# Mutating a minibinder against a bdelloid LIM domain protein

Our target is a LIM zinc-binding domain-containing protein from Bdelloidea: MTENISNSFLCWYCEKNLTDNRYVIRDGFAVCLSCFEEKYSNYCFKCKEIIGIETQGCIFQDITWHNTCFNCSICNKSLINDKFAYRNEKLYCRHCFIIEYAERCYRCNQTLEPGEKCTEYDKKFYHQSCFICNGCQQSLSNVDFRCRDQYFLCISCYMHLVAIYCIKCHKAIVSDGVLYRNHPFHNECFLCTNCSTSLRNQRFAEHNGDAYCSVCFASLFSNQTNTT

Our starting design is a 92-residue minibinder: MIRENIVVAFRFEENEDGERVAKFKINVTVLGAEPTEEVRREVRELAREQRDMAYEYFRARGYEAEFEGVIIRFSRDFGDDDDDDEEEGLYN

Computed backbone of the complex, before any changes:
């Protein structure tokens, strides 16, 4: 057996003699600089080439790029000293990211800027200035409203539109009432035509479309059938 | 054939989501008929028809509606001061 360089200091991967040469210790093994660069260097995510040990690059989320490859995927602007977004394995400047991924206002169909005040409703986005009452044009941001088929109303306009109005006094019924033959009345407006006593929860009779309490009906009408 | 007055008594309440609900009962007053089972059956059918109309009335105006039952009163219509017969129930 030869007493040779095989018992001397060798690179783990290529077996180059490391005596009087530069080397790195990695995981307990001696590695020449050439093999270390090849086996352990970072690779640019864009161009797939080695980022040299002495070359400065950009790092984000354990992904590396050359400084010249750290640019917007759409407009190619350098991102080194600017705000950027990373999404779907691509880099974007702020402007291109907004255009590519910005939400659109459902009312006006224009994009929403990042950081702009907006309202999300029913999985749709609206500019603050576009989220308004269809009746009175006031803002609906941070107030109660009603919506039907993308027609938005503040509570005031909604109550006016859908209010049930007493057929007798023509004022809105806000708490309770009576329907009689599909005509709405306040409890206090459902009265005997003759004596004005309340007819709610009471017996009554109808004559020519007018309601009467039992007493008044008997007094006014029940004797009219006693002829001959 | 049955003579009757049918009145829907309703009130508005808010549900847990802040929406207005029209809660209603149907009051039927039967005039001059005996409270036989045949008459009660006919009156219940009339009440069901009114219930369905009341649902349509409120829902057409954008309200949730909840039916709370029927009250059936029998009136003798003879000038007697006797108490009326009453029946309460819920119908599908």
């Amino acid at each position: 057996m030869t007493e040779n360089i095989s018992n001397s200091f060798l690179c783990w991967y290529c077996e180059k003699n490391l005596t009087d040469n530069r080397y790195v210790i990695r995981d307990g093994f001696a590695v020449c600089l050439s093999c270390f660069e090849e086996k352990y260097s970072n690779y640019c995510f864009k161009c797939k080439e080695i980022i040299g040990i002495e070359t400065q690059g950009c790092i984000f989320q354990d992904i590396t790029w050359h400084n010249t490859c750290f640019n917007c995927s759409i407009c190619n602007k350098s991102l080194i000293n600017d705000k950027f977004a990373y999404r779907n394995e691509k880099l974007y400047c702020r402007h291109c990211f907004i255009i590519e991924y910005a939400e659109r206002c459902y009312r006006c169909n224009q994009t929403l800027e990042p950081g702009e005040k907006c309202t999300e409703y029913d999985k749709k986005f609206y500019h603050q200035s576009c989220f308004i009452c269809n009746g009175c044009q006031q803002s609906l941001s941070n107030v109660d409203f009603r919506c039907r088929d993308q027609y938005f109303l503040c509570i005031s306009c909604y109550m006016h539109l859908v209010a049930i109005y007493c057929i007798k006094c023509h004022k809105a019924i806000v708490s309770d009432g009576v329907l009689y033959r599909n005509h709405p009345f306040h409890n206090e407006c459902f009265l005997c035509t003759n004596c004005s006593t309340s007819l709610r929860n009471q017996r009554f009779a109808e004559h020519n479309g007018d309601a009467y309490c039992s007493v008044c009906f008997a007094s006014l009408f029940s004797n009219q059938t006693n002829t001959t | 054939m049955i003579r009757e007055n049918i009145v829907v008594a309703f009130r508005f309440e808010e549900n847990e989501d802040g929406e207005r609900v029209a809660k209603f009962k149907i009051n039927v007053t039967v005039l001059g008929a005996e409270p036989t089972e045949e008459v009660r059956r006919e009156v219940r059918e009339l009440a069901r028809e009114q219930r369905d109309m009341a649902y349509e009335y409120f829902r057409a105006r954008g309200y949730e509606a909840e039916f709370e039952g029927v009250i059936i009163r029998f009136s003798r219509d003879f000038g007697d001061d006797d108490d009326d017969d009453e029946e309460e129930g819920l119908y599908n």

The binder's first strand pairs with the target's backbone from Ser175 to Leu179. Its helix covers target Ile164 and Leu179, and its sheet reaches target Arg203 and Phe204. Below, residues numbered above 100 are the target's, and the rest are the binder's. All structures and effects on binding are computed, not measured. Each variant is compared with the parent sequence, the best design so far.

Q: Valine 7 touches Val178, Phe190 and Phe204, and threonine 29 touches Arg203. Is it neutral to change arginine 3 to asparagine, valine 7 to serine and threonine 29 to aspartate?

A: Yes, about neutral in the prediction, so the parent stays. Ser7 keeps only Phe204 and Asp29 still meets Arg203, suggesting that valine's extra packing is dispensable.

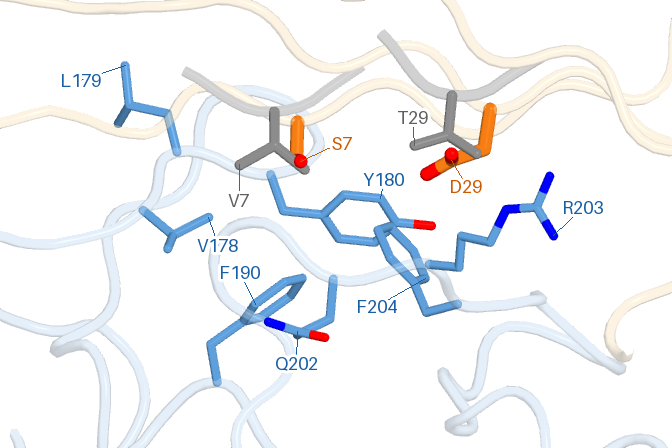
Valine 7 to serine and threonine 29 to aspartate (old gray, new orange), with target Val178, Phe190, Arg203 and Phe204 (blue). These views use one predicted model apiece and draw its polar contacts as dashes; the description keeps to bonds found in a majority of the models.

Q: Valine 8 pairs with Leu179, which helix residues 57 and 58 cover along with Ile164. How would you rate valine 8 to tyrosine, tyrosine 57 to histidine and phenylalanine 58 to tyrosine?

A: They hurt predicted binding badly. No reliable pose emerges, perhaps because this hydrophobic patch rejects the added bulk and polarity.

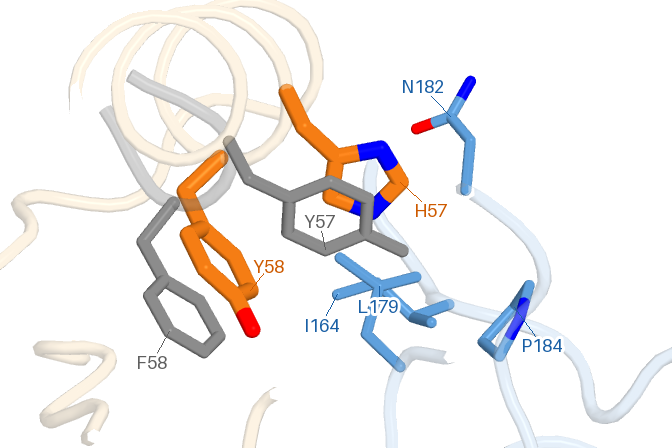
Tyrosine 57 to histidine and phenylalanine 58 to tyrosine, with target Ile164 and Leu179.

Q: Asparagine 5 hydrogen-bonds to Phe204's backbone, and glutamine 50 grazes Asn182. Are asparagine 5 to alanine, glutamine 50 to arginine, alanine 60 to serine and glutamate 87 to isoleucine beneficial?

A: No, they are predicted to be inconsequential. Ala5 still rests on Phe204, so the hydrogen bond seems expendable. The others make no lasting contact.

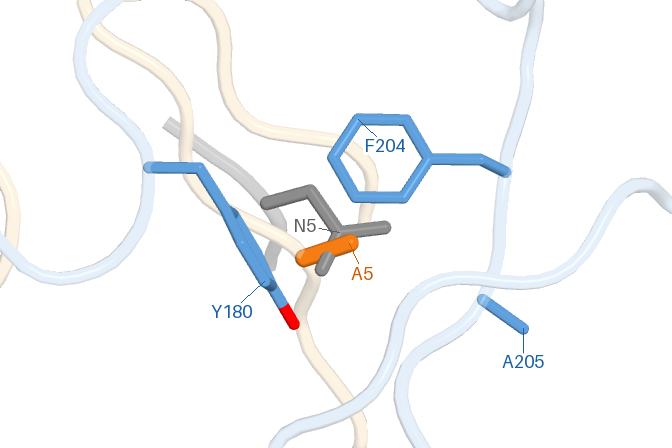
Asparagine 5 to alanine, with target Phe204 and Ala205.

Q: Second-strand arginine 20 touches Met159 and bonds to Val174's backbone. How does binding shift with arginine 20 to leucine, asparagine 5 to alanine, isoleucine 26 to valine and glutamine 50 to threonine?

A: Downward, in the model. Leu20 keeps Met159 but cannot make the bond, and Ala5 also loses its bond. No single cause is isolated.

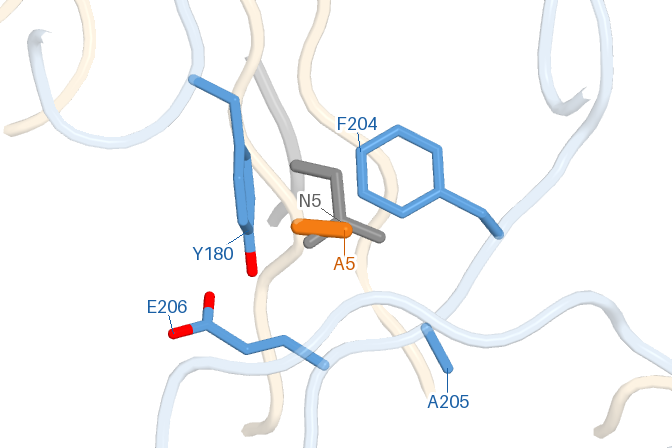
Asparagine 5 to alanine, with target Tyr180 and Phe204.

Q: Phenylalanine 10 lies against Ile173 and Gly177 through Leu179. Do valine 7 to leucine, phenylalanine 10 to tyrosine and arginine 20 to lysine make a stronger or weaker binder?

A: Much weaker, by prediction. Leu7 and Tyr10 keep the old contacts, but Lys20 only brushes Val174, and Phe12 loses Ile164 and Ile173. The new hydroxyl may disturb that nonpolar cluster.

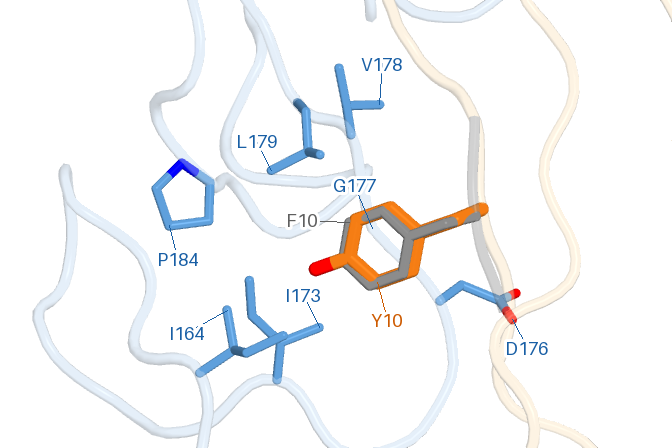
Phenylalanine 10 to tyrosine, with target Ile164, Ile173 and Leu179.

Q: Positions 5 and 7 share Phe204, while tyrosine 55 has no steady partner. Would asparagine 5 to alanine, valine 7 to serine, arginine 20 to leucine and tyrosine 55 to isoleucine loosen the hold?

A: No, the predicted hold tightens, and all four enter the parent sequence. Ala5 adds Ala205, Ser7 touches Phe190 and Phe204, and Leu20 finds Tyr158. Thr29 now bonds to Phe204's backbone, possibly because smaller neighbors let the sheet approach. Yet three of these mutations appeared earlier without benefit, so the combination may matter.

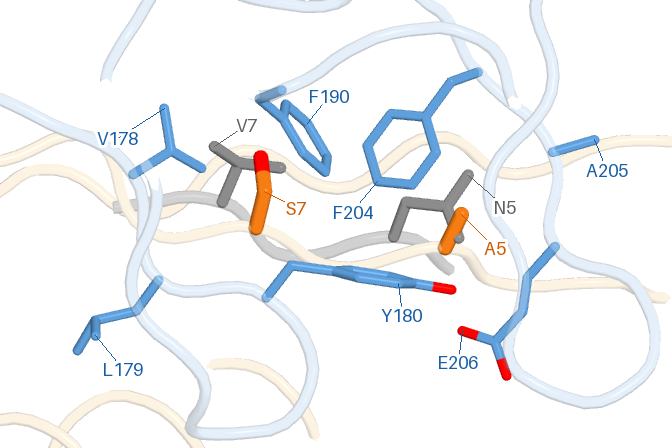
Valine 7 to serine and asparagine 5 to alanine, with target Phe190, Phe204 and Ala205.

Q: Alanine 9 skims Gly177 and Asn201, and serine 75 now lacks a partner. Are serine 7 to valine, alanine 9 to glutamate, tyrosine 57 to phenylalanine and serine 75 to leucine neutral together?

A: No, they are computed to be very detrimental. Val7 regains Val178 and Phe57 adds Pro184, but Thr29 loses its backbone bond and Ala5 loses Ala205. Valine may hold the sheet away.

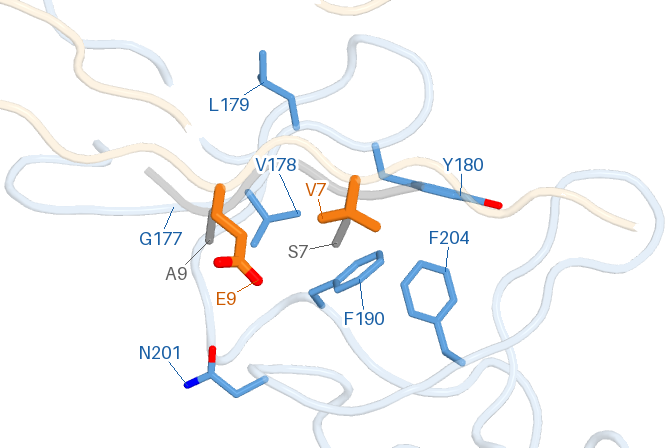
Serine 7 to valine and alanine 9 to glutamate, with target Val178, Asn201 and Phe204.

Q: Loop tyrosine 63 leans on Ile164, and glycine 18 grazes Arg146. Do glycine 18 to aspartate, tyrosine 63 to threonine and serine 75 to tyrosine help or hurt?

A: They hurt predicted binding. Tyr75 reaches Arg203, but Thr63 and Arg61 both leave Ile164. Threonine is probably too short to cover it.

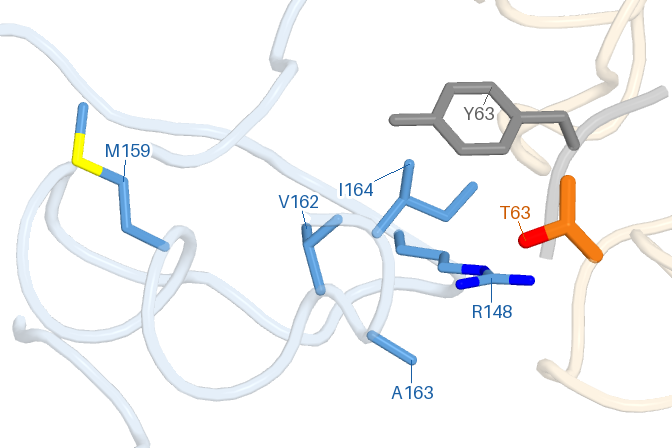
Tyrosine 63 to threonine, with target Val162 and Ile164.

Q: Leucine 20 meets Tyr158, and loop phenylalanine 78 meets a target helix at Phe217, Ala218 and Ser222. Can alanine 9 to asparagine, leucine 20 to tryptophan and phenylalanine 78 to tyrosine be called beneficial?

A: No, modelled binding is about unchanged. Asn9 bonds to Asn201, Trp20 moves to Arg146, and Tyr78 keeps the helix contacts, apparently as well as the original ring.

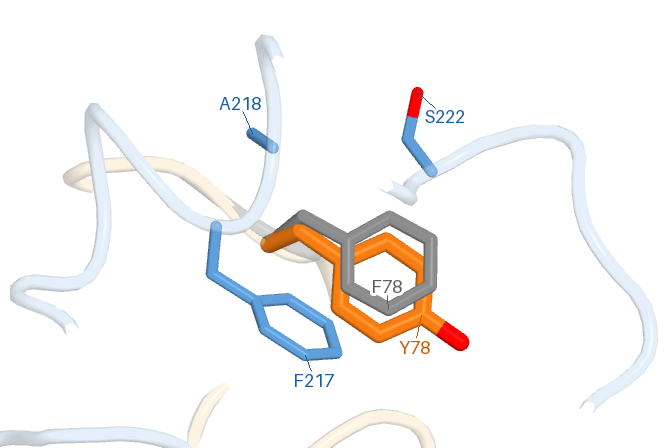
Phenylalanine 78 to tyrosine, with target Phe217, Ala218 and Ser222.

Q: Phenylalanine 10 still touches Ile173, and asparagine 27 brushes Asn201. Which way does binding move with phenylalanine 10 to tyrosine, asparagine 27 to methionine and phenylalanine 78 to aspartate?

A: It is predicted to fall. Met27 settles on Asn201, but Tyr10 loses Ile173, and Phe12 again loses both isoleucines. Asp78 gives up Phe217, probably a poor partner for a small charged group.

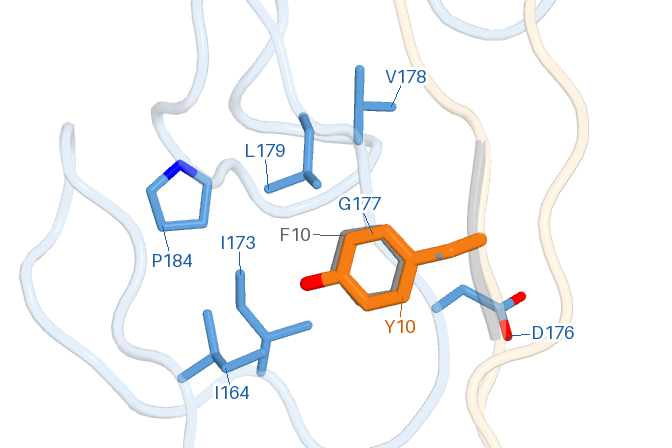
Phenylalanine 10 to tyrosine, with target Ile173, Gly177 and Leu179.

Q: Phenylalanine 12 covers Ile164 and Ile173 through Ser175. Is the binder stronger or weaker after serine 7 to valine and phenylalanines 10, 12 and 78 to tyrosine?

A: Far weaker in the prediction, with no trustworthy pose. Hydroxyls beside the isoleucines are plausible culprits, though there are no contacts to check.

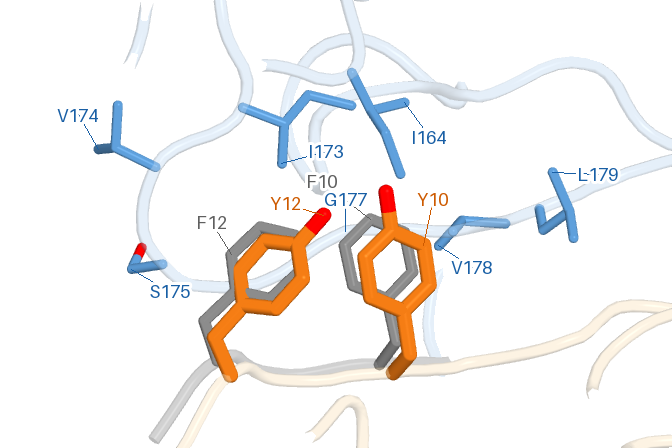
Phenylalanines 10 and 12 to tyrosine, with target Ile164 and Ile173.

Q: Arginine 3 now touches Phe217, and phenylalanine 58 covers Ile164 and Leu179. Would arginine 3 to leucine, alanine 9 to tyrosine and phenylalanine 58 to tryptophan loosen the hold?

A: Yes, the modelled hold loosens greatly. Trp58 keeps its partners and Tyr9 reaches Val178, Arg200 and Asn201, but Leu3 scarcely meets Phe217 and Thr29 loses Phe204. Added bulk may displace the sheet.

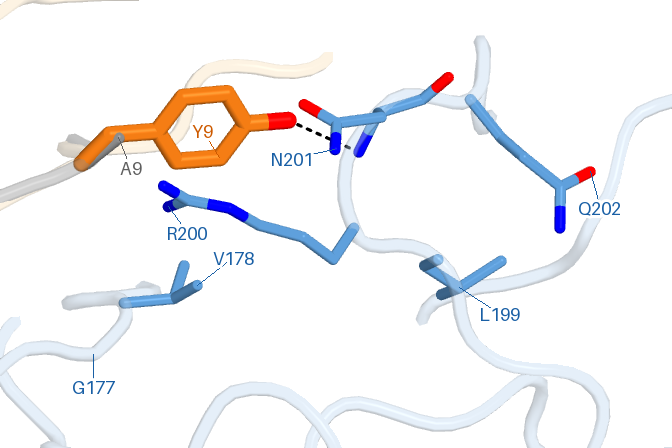
Alanine 9 to tyrosine, with target Val178, Arg200 and Asn201.

Q: Alanine 5 and serine 7 both touch Phe204. Is it neutral to change alanine 5 to glycine, serine 7 to tryptophan and tyrosine 63 to isoleucine?

A: No, predicted binding drops sharply. Ile63 keeps Ile164 and Trp7 adds Val178, but the pose shifts, Gly5 hardly reaches Phe204, and Thr29 loses its bond. Tryptophan may act as a wedge.

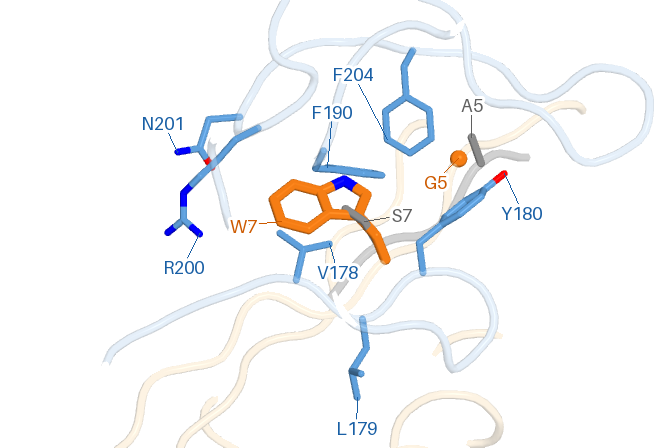
Serine 7 to tryptophan and alanine 5 to glycine, with target Val178, Phe190 and Phe204.

Q: Arginine 3 meets Phe217, phenylalanine 12 both isoleucines, and threonine 29 Arg203 and Phe204. How would you rate arginine 3 to asparagine, phenylalanine 12 to leucine and threonine 29 to aspartate?

A: They help predicted binding, and all three join the parent sequence. Asn3 keeps Phe217, adds Ala205 and bonds to Glu206's backbone. Leu12 retains Ile164 and Ser175, and Asp29 keeps the Phe204 bond beside positively charged Arg203. The new bond may outweigh the lost packing, though no mutation is tested alone.

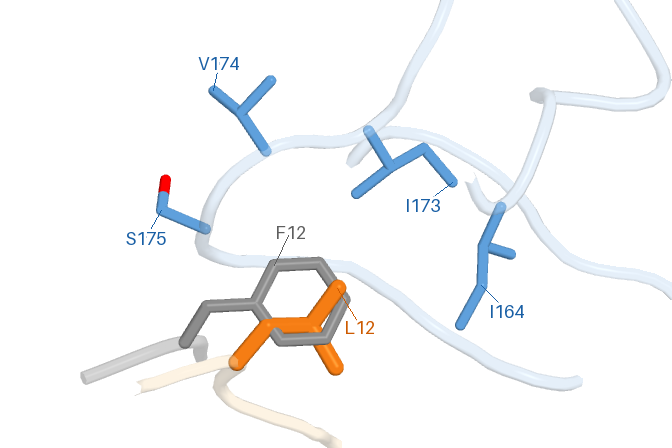
Phenylalanine 12 to leucine, with target Ile164, Ile173 and Ser175.

Q: Alanine 5 touches Phe204 and Ala205, isoleucine 6 grazes Tyr180 and Phe204, and valine 8 pairs with Leu179. How does binding shift with alanine 5 to lysine, isoleucine 6 to valine and valine 8 to phenylalanine?

A: Steeply downward, as computed. Phe8 stays paired, but Lys5 loses Phe204, and Asn3 and Asp29 lose their bonds to the target backbone. Longer side chains may pry this end away.

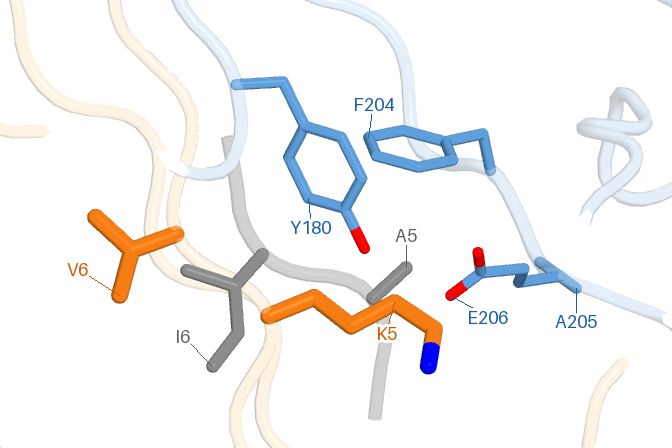
Alanine 5 to lysine and isoleucine 6 to valine, with target Tyr180, Phe204 and Ala205.

Q: Leucine 12 touches Ile164, while glutamate 14 has no steady partner. Do alanine 5 to leucine, valine 8 to leucine, leucine 12 to tyrosine and glutamate 14 to aspartate strengthen or weaken binding?

A: They greatly weaken it in the model. Leu5 adds Glu206, Asp14 forms a salt bridge with Arg146, and Tyr12 trades Ile164 for Ile173 and Val174. Asn3 and Asp29 lose their bonds again, suggesting crowding at position 5 or 8.

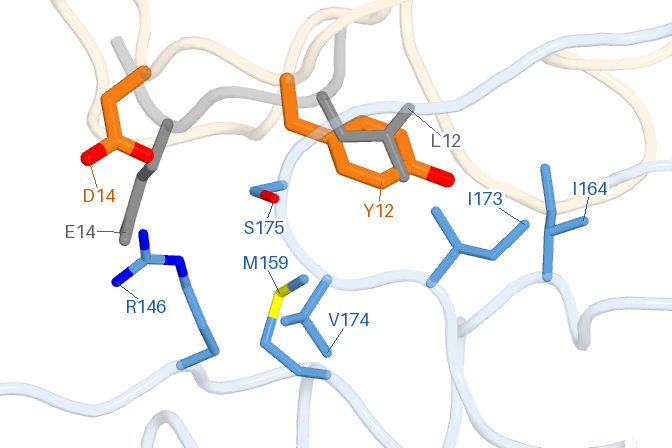
Leucine 12 to tyrosine and glutamate 14 to aspartate, the old binder overlaid on the new pose, with target Arg146, Ile164 and Ile173.

Q: Aspartate 29 bonds to Phe204, phenylalanine 78 covers Phe217 and Ala218, and aspartate 82 skims Arg203. Would isoleucine 6 to leucine, aspartate 29 to tyrosine, phenylalanine 78 to asparagine and aspartate 82 to glutamate loosen the hold?

A: Yes, it is predicted to loosen. Tyr29 bonds to Gln202's backbone instead, Asn78 leaves Phe217, and Asn3 loses Ala205 and Glu206. Tyrosine's extra packing apparently cannot compensate.

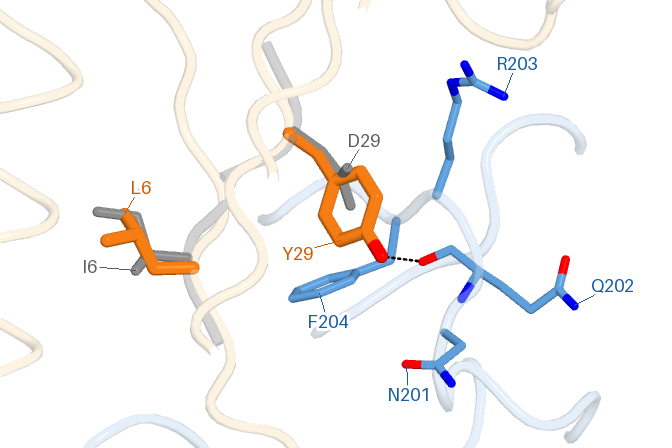
Aspartate 29 to tyrosine and isoleucine 6 to leucine, with target Gln202, Arg203 and Phe204.

The best design carries Asn3, Ala5, Ser7, Leu12, Leu20, Asp29 and Ile55. It has a confidently modelled interface and is predicted to bind far better than the start: MINEAISVAFRLEENEDGELVAKFKINVDVLGAEPTEEVRREVRELAREQRDMAIEYFRARGYEAEFEGVIIRFSRDFGDDDDDDEEEGLYN

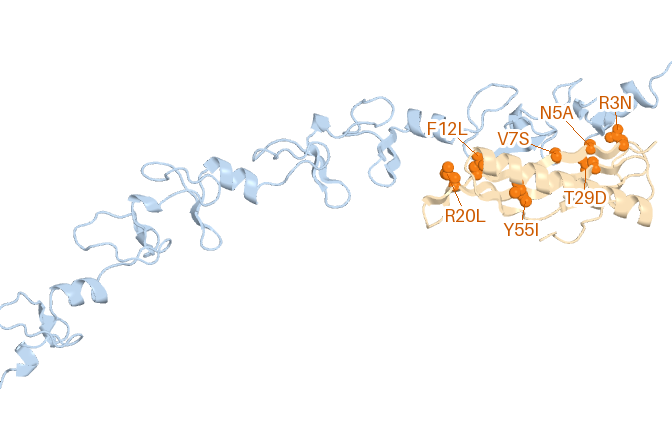
The final complex, with the target pale blue, the binder pale orange and changed side chains as orange spheres.

What does this target want? The predictions favor a strand paired with Leu179, Gly177 and Ser175 through nonpolar Val8, Phe10 and Leu12. They favor aromatic rings at binder positions 57, 58 and 63 over the Ile164 and Leu179 patch, and another at 78 against Phe217. Near Phe204, they favor small residues at 5 and 7, with short polar side chains at 3 and 29 bonding to the target's backbone.

Because the mutations come in groups, the warnings are inferences. The predictions disfavor bulk at 5, 7 and 8, tyrosine at 10 or 12, and small polar replacements at 63 or 78. Extra contacts elsewhere do not appear to repay the loss of the hydrogen bonds made from positions 3 and 29.